# Mutating a minibinder against a STAS/SEC14 domain protein

The target is a STAS/SEC14 domain-containing protein from Archangiaceae.

Target sequence: MAGADGPRWANTVTPARFLSIDDTFWPLLVIRMHGSPTDEQYQDYLDMMTRYLRRGEAYTSIIDMSQAGVSTPGQRQLLADWCRENDRLLRERLLGTSFIVTSALQRLLVNVVFYLKPPTQPHIVVARWEQALPWAADRLEAAGFARHAAQVRRHPALRSAASGG

Starting binder: MTIEELLEKYDKDEIINLVIEELLEQVKKGNIDLDKVDSNPYYDKVHEKAFQEVIKKLEKREKQ

Structure prediction before any mutation:
């Protein structure tokens, strides 16, 4: 695997129109979900997440679910197993996750799921990037990543949202 | 029964499905203002009401 240490995969992995992973603002990791992956694609995604988890650094994630499709029961089980297998490292390294869910109905439903089966790390469910990015920056700042938090607060997505001002 | 008793007695996936079904029904009936669901007070009210309806349905189901 050329560049298997993560930077190339982390910066350019768009293994399909189903998932993209962007670590340009590491220790901010951005995941965008597009449609419904196959079980094989989902496992590849989890394998990539394991590689980030094993980098040995604390990080925060934004998961953009605005274009996401429906997961299969098998994919939900794969995720549950992956979280259990990586529970210790997730607690040590994943500072929190912002979930971007643009549909108000889907936010209502996702919040029910998270109330009953919460992610182990701090999380927030929001409608827009201008809500997700400051929260992620706060996670980084609280963990001692003040310079990176400042960079996240200047993320280009926030400039788009403020164009009218 | 209380929400804690519900969670001790039933599988969480079953509860999730029942609450989601209740919420979808209330949306279909026009009883939920989706423009307000990001407001914590409104969200909390909608959320609690949905759980209470599921509890009522499960209590009724067990008496049959």
């Amino acid at each position: 695997m050329a560049g298997a240490d993560g930077p190339r995969w982390a910066n350019t992995v768009t293994p399909a129109r189903f998932l993209s992973i962007d670590d340009t603002f590491w220790p901010l990791l951005v995941i965008r979900m597009h449609g419904s992956p196959t079980d094989e694609q989902y496992q590849d995604y989890l394998d990539m997440m394991t590689r980030y988890l094993r980098r040995g650094e604390a990080y925060t994630s934004i998961i953009d679910m605005s274009q996401a499709g429906v997961s299969t029961p098998g994919q939900r089980q794969l995720l549950a197993d992956w979280c259990r297998e990586n529970d210790r490292l997730l607690r040590e390294r994943l500072l929190g996750t912002s979930f971007i869910v643009t549909s108000a109905l889907q936010r209502l439903l996702v919040n029910v799921v998270f109330y009953l089966k919460p992610p182990t790390q701090p999380h927030i469910v929001v409608a827009r990037w201008e809500q997700a990015l400051p929260w992620a920056a706060d996670r980084l700042e609280a963990a001692g990543f003040a310079r990176h938090a400042a960079q996240v607060r200047r993320h280009p997505a926030l400039r788009s949202a403020a164009s009218g001002g | 029964m209380t929400i804690e008793e519900l969670l001790e007695k039933y599988d969480k996936d079953e509860i999730i499905n029942l609450v989601i079904e209740e919420l979808l029904e209330q949306v279909k009936k026009g009883n939920i203002d989706l423009d307000k669901v990001d407001s914590n007070p409104y969200y909390d009210k909608v959320h609690e009401k949905a759980f209470q309806e599921v509890i009522k349905k499960l209590e009724k189901r067990e008496k049959q």

All structures and binding outcomes here are computer predictions, not measurements.

## Trial 1

Is L34A, in the binder's loop, predicted to strengthen or weaken binding?

Prediction: Neither, so the starting design remains the incumbent, the best so far. Leucine rests against target A104 and L105, while alanine only grazes A104. New contacts elsewhere, including a salt bridge from binder E21 to target R76, may compensate.

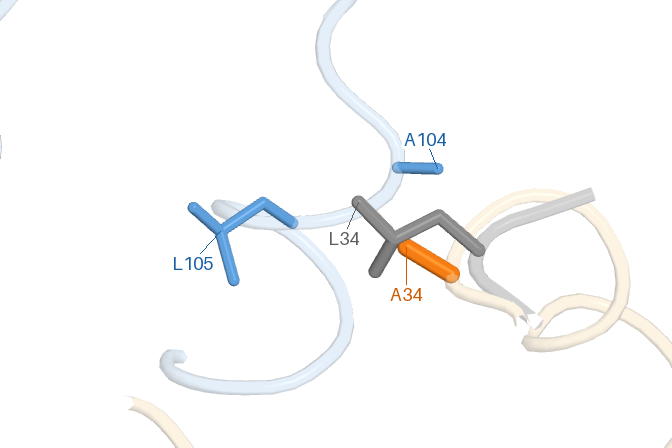
L34A near target A104 and L105, with the old side chain overlaid in gray, the new one orange and target residues blue. Throughout, dashed lines are the polar contacts of just the one model drawn; the description keeps to bonds found in a majority of the models.

## Trial 2

True or false: I15H with Y43P is predicted to favor binding.

Prediction: False; the pair strongly disfavors it. Binder position 15, in helix 2, loses target L116. Position 43, in helix 3, loses target L108 and only brushes N111, and the binder shifts. Lost hydrophobic packing and proline's disruption of a helix could both contribute.

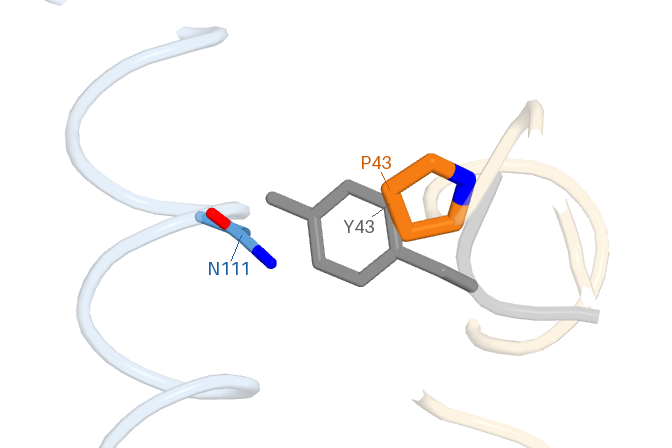
Y43P near target N111, with the old binder overlaid.

## Trial 3

Does the loop mutation I32W hurt predicted binding?

Prediction: No, it is essentially unchanged. Isoleucine touches target L108, whereas tryptophan finds no lasting partner, which suggests that this contact is dispensable.

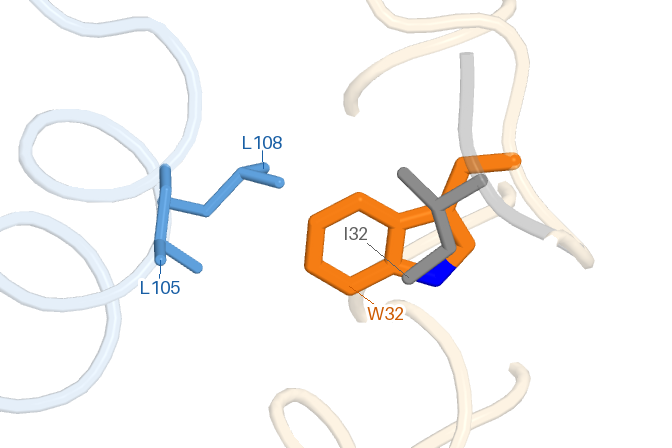
I32W near target L105 and L108, with the old binder overlaid.

## Trial 4

Is I3T, in helix 1, expected to strengthen or weaken binding?

Prediction: Neither. Both side chains only skim target Y115, so a more polar residue probably has little to disturb.

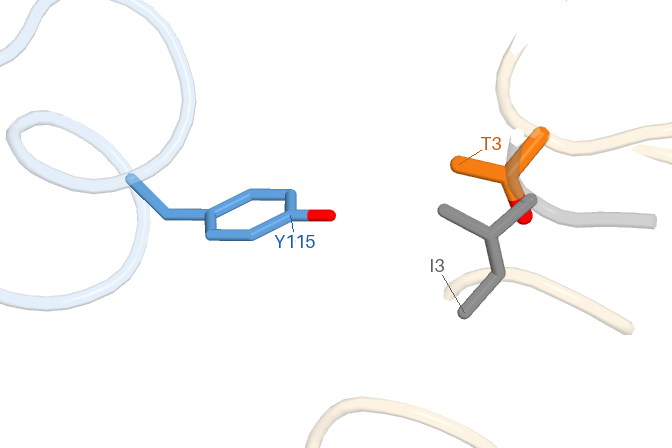
I3T near target Y115.

## Trial 5

True or false: the loop mutations I32Q and V37Y favor modelled binding.

Prediction: False; it stays about the same. Glutamine gives up target L108, while tyrosine keeps valine's contact with target A104 and also reaches R107 and L108. The changes may offset each other, or neither may matter much.

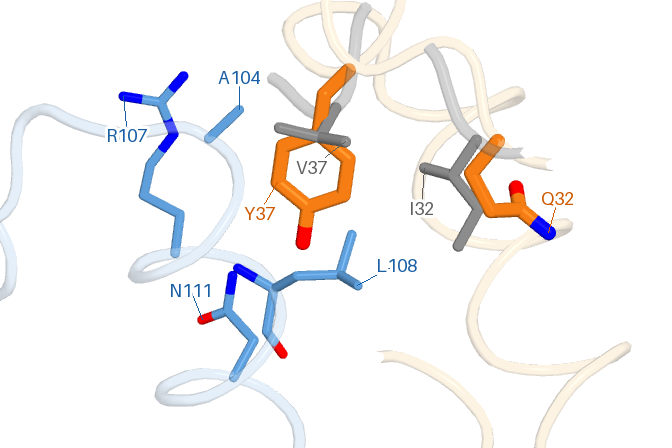
V37Y and I32Q near target A104, R107, L108 and N111, with the old binder overlaid.

## Trial 6

Do I32M and L34I hurt predicted binding?

Prediction: No, it hardly changes. Methionine still meets target L108, and isoleucine still meets target A104 and L105. The loop appears to accept hydrophobic side chains of similar size.

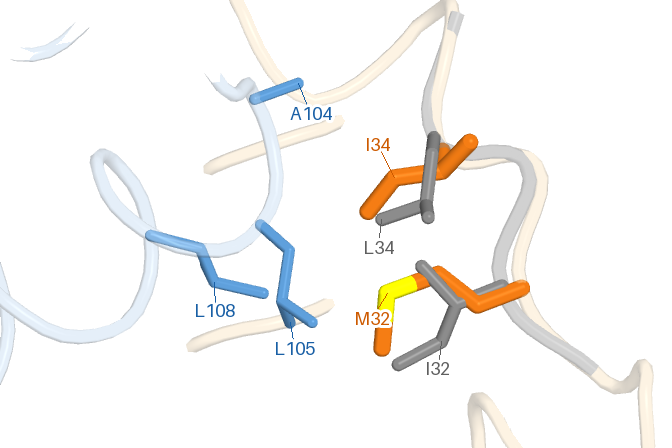
L34I and I32M near target A104, L105 and L108, with the old binder overlaid.

## Trial 7

Is L34Y predicted to strengthen or weaken binding?

Prediction: Neither. Tyrosine lies against target A104 and L105, as leucine does. With alanine and isoleucine also tolerated, size seems to matter little at this loop position.

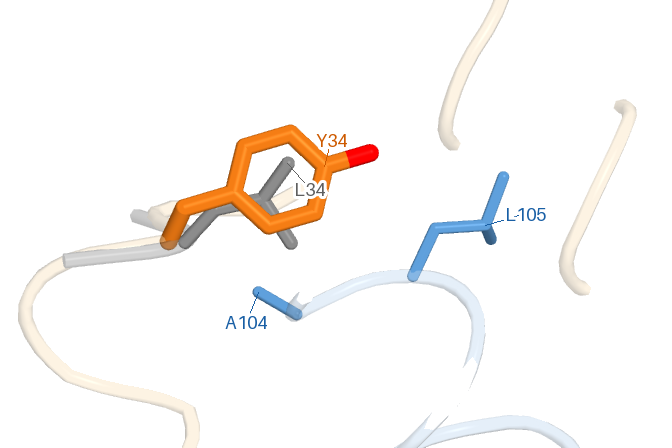
L34Y near target A104 and L105.

## Trial 8

True or false: I16A with V19S, both in helix 2, is expected to favor binding.

Prediction: False; the pair strongly disfavors it. In the incumbent, I16 contacts target V113, L116 and K117, and binder V19 contacts target V112. The variant cannot be placed reliably on the target, so its contacts are unknown. Lost hydrophobic surface is a plausible cause, but this trial cannot separate the mutations.

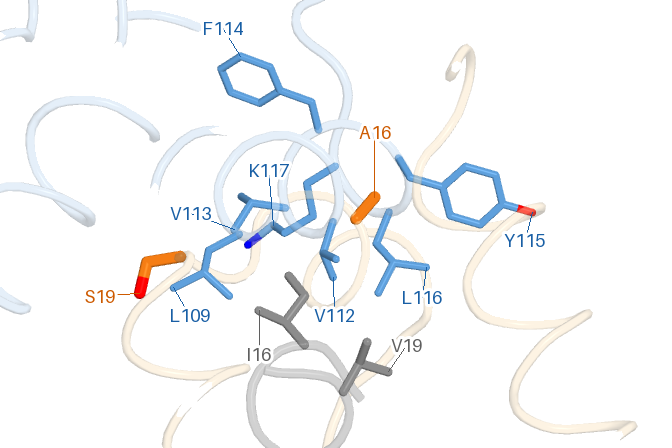
I16A and V19S laid onto the incumbent's pose, near target L109, V112, V113, F114, Y115, L116 and K117.

## Trial 9

Do I20V and L23Q, both in helix 2, hurt predicted binding?

Prediction: No, they help, and this variant becomes the incumbent. The smaller valine keeps isoleucine's contact with target L109. Glutamine retains leucine's contact with target L108 but loses L109. These contacts do not explain the gain, and neither mutation can be credited alone.

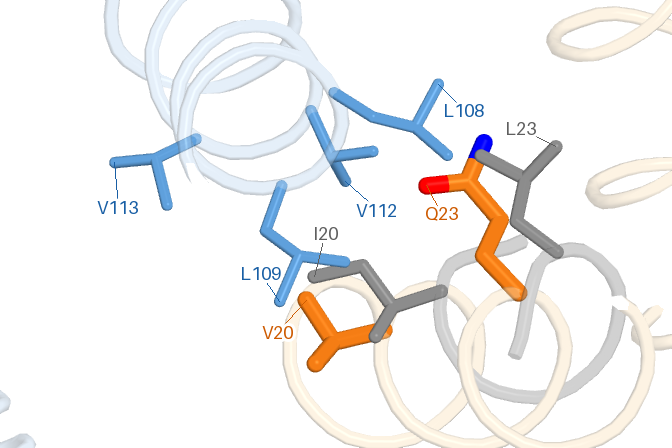
L23Q and I20V near target L108, L109, V112 and V113.

## Trial 10

Is Q23L with F51L predicted to strengthen or weaken binding?

Prediction: It strengthens it, giving a new incumbent that carries I20V and F51L. The restored leucine spans target L108, L109 and V112, where glutamine reaches only L108. In helix 3, binder L51 keeps phenylalanine's contact with target L116 but releases Y115. Leucine at 23 plausibly suits its nonpolar patch, though the previous gain came without it and F51L may contribute.

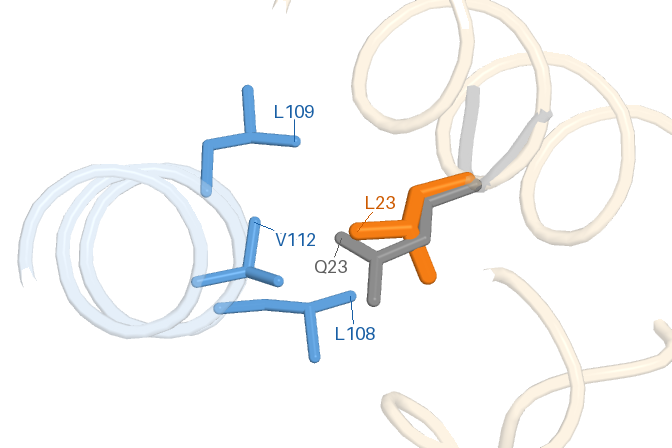
Q23L near target L108, L109 and V112, with the old binder overlaid.

## Trial 11

True or false: V19A with D38T favors computed binding.

Prediction: False; it is about the same, and the incumbent stays. Alanine loses valine's contact with target V112 and only brushes L116. In the loop, threonine loses aspartate's salt bridge to target R107. Neither interaction appears essential here.

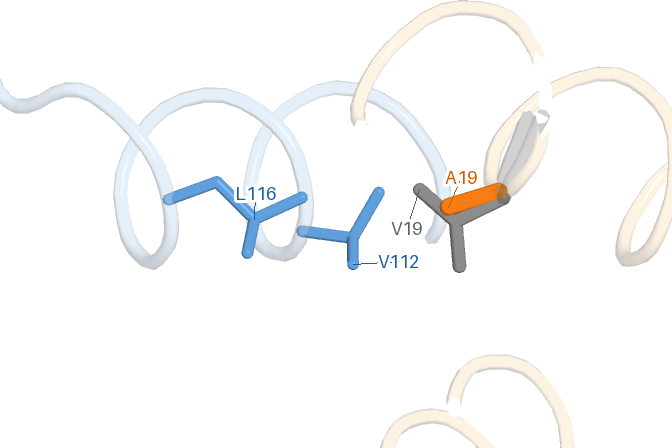
V19A near target V112 and L116.

## Trial 12

Do V19A and L24Q, both in helix 2, hurt predicted binding?

Prediction: Yes, they hurt it. Alanine scarcely reaches target V112, and glutamine trades leucine's contacts with target V70 and L105 for L109. Binder E21 also loses its salt bridge to target R76. Because V19A is tolerated in trial 11, the polar glutamine is the likelier cause, although it is not tested alone.

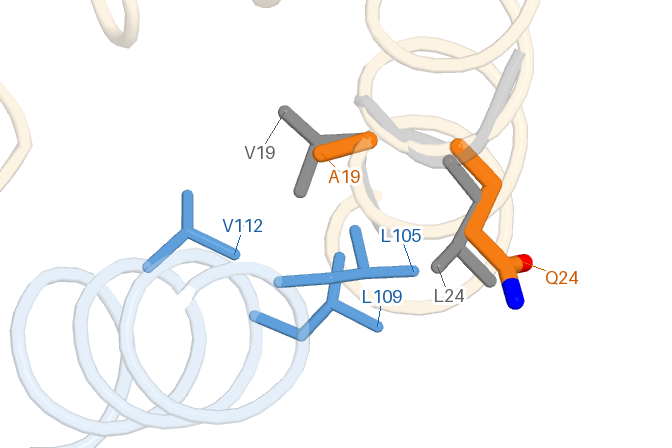
L24Q and V19A near target L105, L109 and V112, with the old binder overlaid.

## Trial 13

Is K12M with L23F expected to strengthen or weaken binding?

Prediction: It weakens it greatly. In helix 2, methionine settles against target V113, L116 and K117, where lysine only grazes L116. Phenylalanine keeps target L108 but exchanges L109 and V112 for L105. The binder shifts, and its D13 loses a salt bridge to target K117. Either the bulky ring or methionine's new contacts might displace the helix.

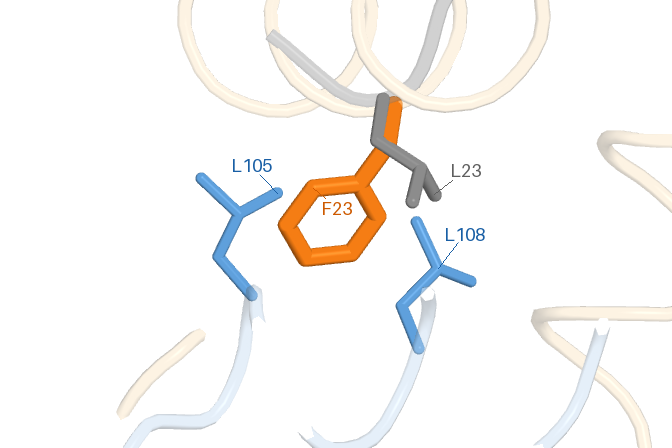
L23F near target L105 and L108, with the old binder overlaid.

## Trial 14

True or false: I16W with L34Y is predicted to favor binding.

Prediction: False; the pair strongly disfavors it. Tryptophan keeps target V113 and L116, adds R76 and V112, and loses K117. Binder D13 ends up near the like-charged target D81, and binder L7 and L51 leave target L116. Tyrosine retains target A104 and is harmless alone in trial 7, so crowding by tryptophan is the likelier explanation.

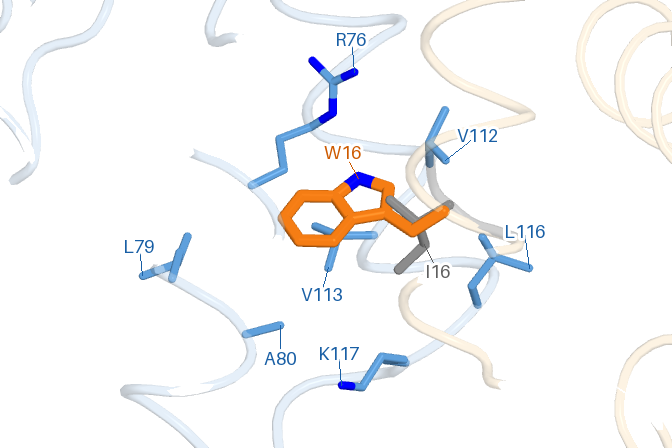
I16W near target R76, L79, A80, V112, V113, L116 and K117.

## Trial 15

Do K12R and L24Y hurt modelled binding?

Prediction: Yes, severely. Arginine gains a hydrogen bond to the backbone of target L116 and touches K117. Tyrosine keeps target L105 but swaps V70 for L109, while binder N17 loses its packing against target P73 and its hydrogen bond to R76. Trial 12 also hints that position 24 prefers leucine, but arginine cannot be cleared.

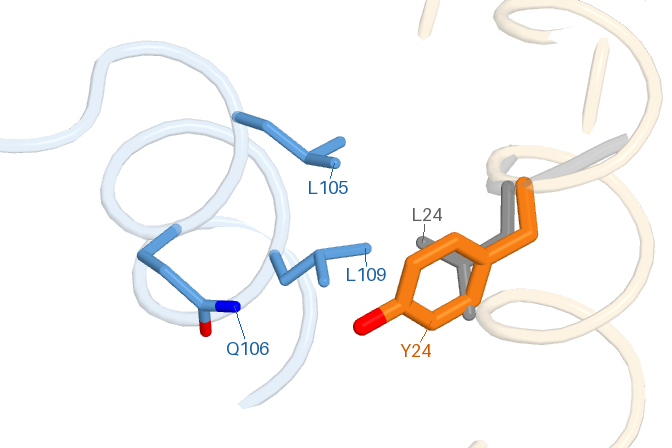
L24Y near target L105, Q106 and L109, with the old binder overlaid.

## Trial 16

Is I16A predicted to strengthen or weaken binding?

Prediction: It strengthens it, and the mutation joins the incumbent. Alanine keeps target L116 and gives up V113 and K117, while binder Y43 gains hydrogen bonds to the backbone of target N111 and V112. A smaller side chain may let the binder seat better, consistent with tryptophan's poor showing. The loss in trial 8 may therefore reflect V19S, the combination or the earlier background.

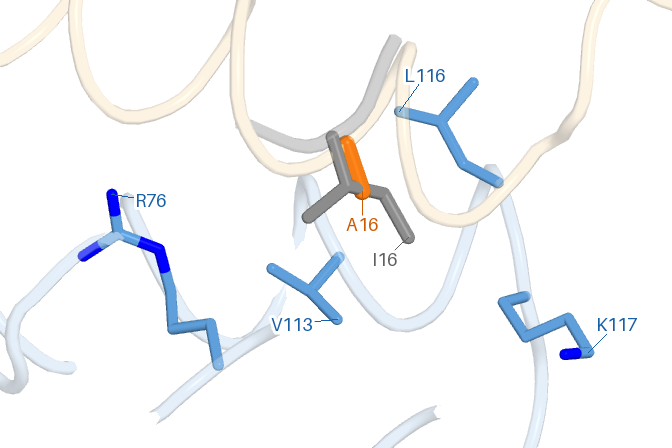
I16A near target R76, V113, L116 and K117.

## Trial 17

True or false: N17P, in helix 2, favors predicted binding.

Prediction: False; it strongly disfavors it. Asparagine hydrogen-bonds to target R76 and the backbone of P73, whereas proline holds no stable contact and may distort the helix. Binder D13 also loses its salt bridge to target R84.

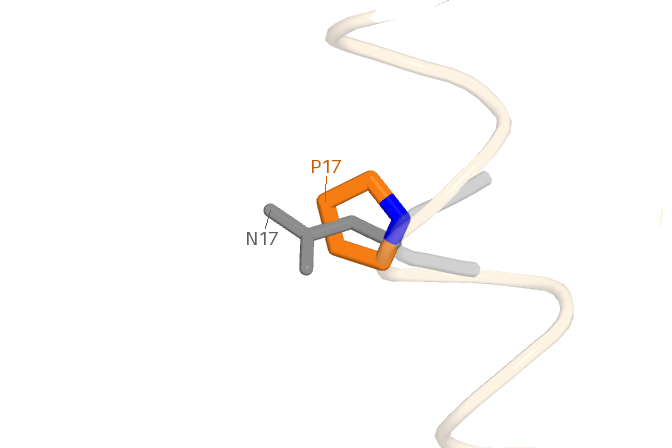
N17P with the old binder overlaid and no target residue close enough to draw.

## Trial 18

Do V19M and E21I, both in helix 2, hurt predicted binding?

Prediction: Yes, by a wide margin. Methionine keeps target V112 but loses L116. Isoleucine forfeits glutamate's contact with target P73 and its salt bridge to R76, and binder D13 again parts from target R84. Both the lost charge and the longer methionine could contribute.

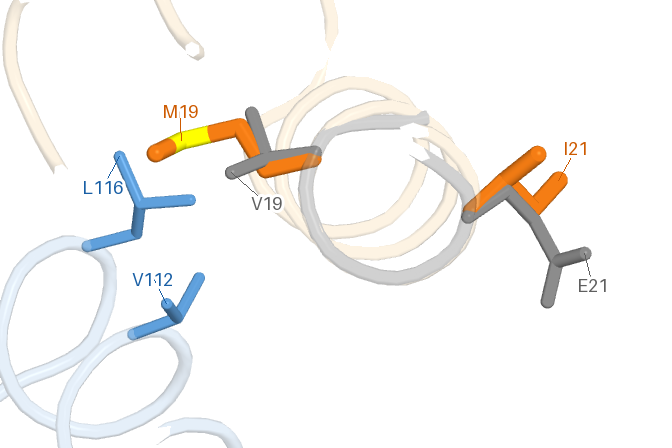
V19M and E21I near target V112 and L116, with the old binder overlaid.

## What this target wants

The best design is the incumbent from trial 16. It carries I16A, I20V and F51L and is predicted to bind far better than the start, with a confidently modelled interface.

Final binder: MTIEELLEKYDKDEIANLVVEELLEQVKKGNIDLDKVDSNPYYDKVHEKALQEVIKKLEKREKQ

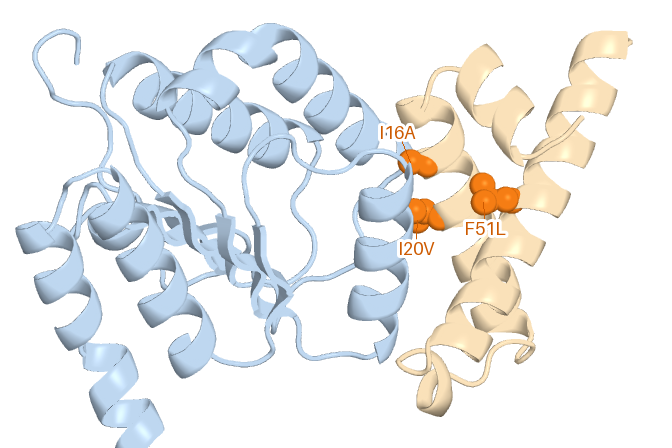
The final complex, with the target pale blue, the binder pale orange and the side chains of I16A, I20V and F51L as orange spheres.

The predictions favor a helix 2 that presents modest nonpolar side chains to the target's hydrophobic stretch from L105 to L116. On the binder, that means isoleucine at 15, alanine at 16, valine at 19 and 20, and leucine at 23 and 24. Of these, only alanine at 16 shows a benefit in isolation. Helix 3 adds Y43, whose ring and hydroxyl suit packing and hydrogen bonding around target N111 and V112.

They also favor keeping the polar contacts alongside: binder D13 with target R84 and K117, and binder N17 and E21 with target P73 and R76. Binder position 3 and loop positions 32, 34, 37 and 38 appear forgiving.

The changes to avoid, judged mostly from paired mutations, are proline in the contacting helices, aromatic bulk at binder positions 16, 23 and 24, polar replacements at 15, 19 and 24, and loss of the acid at 21.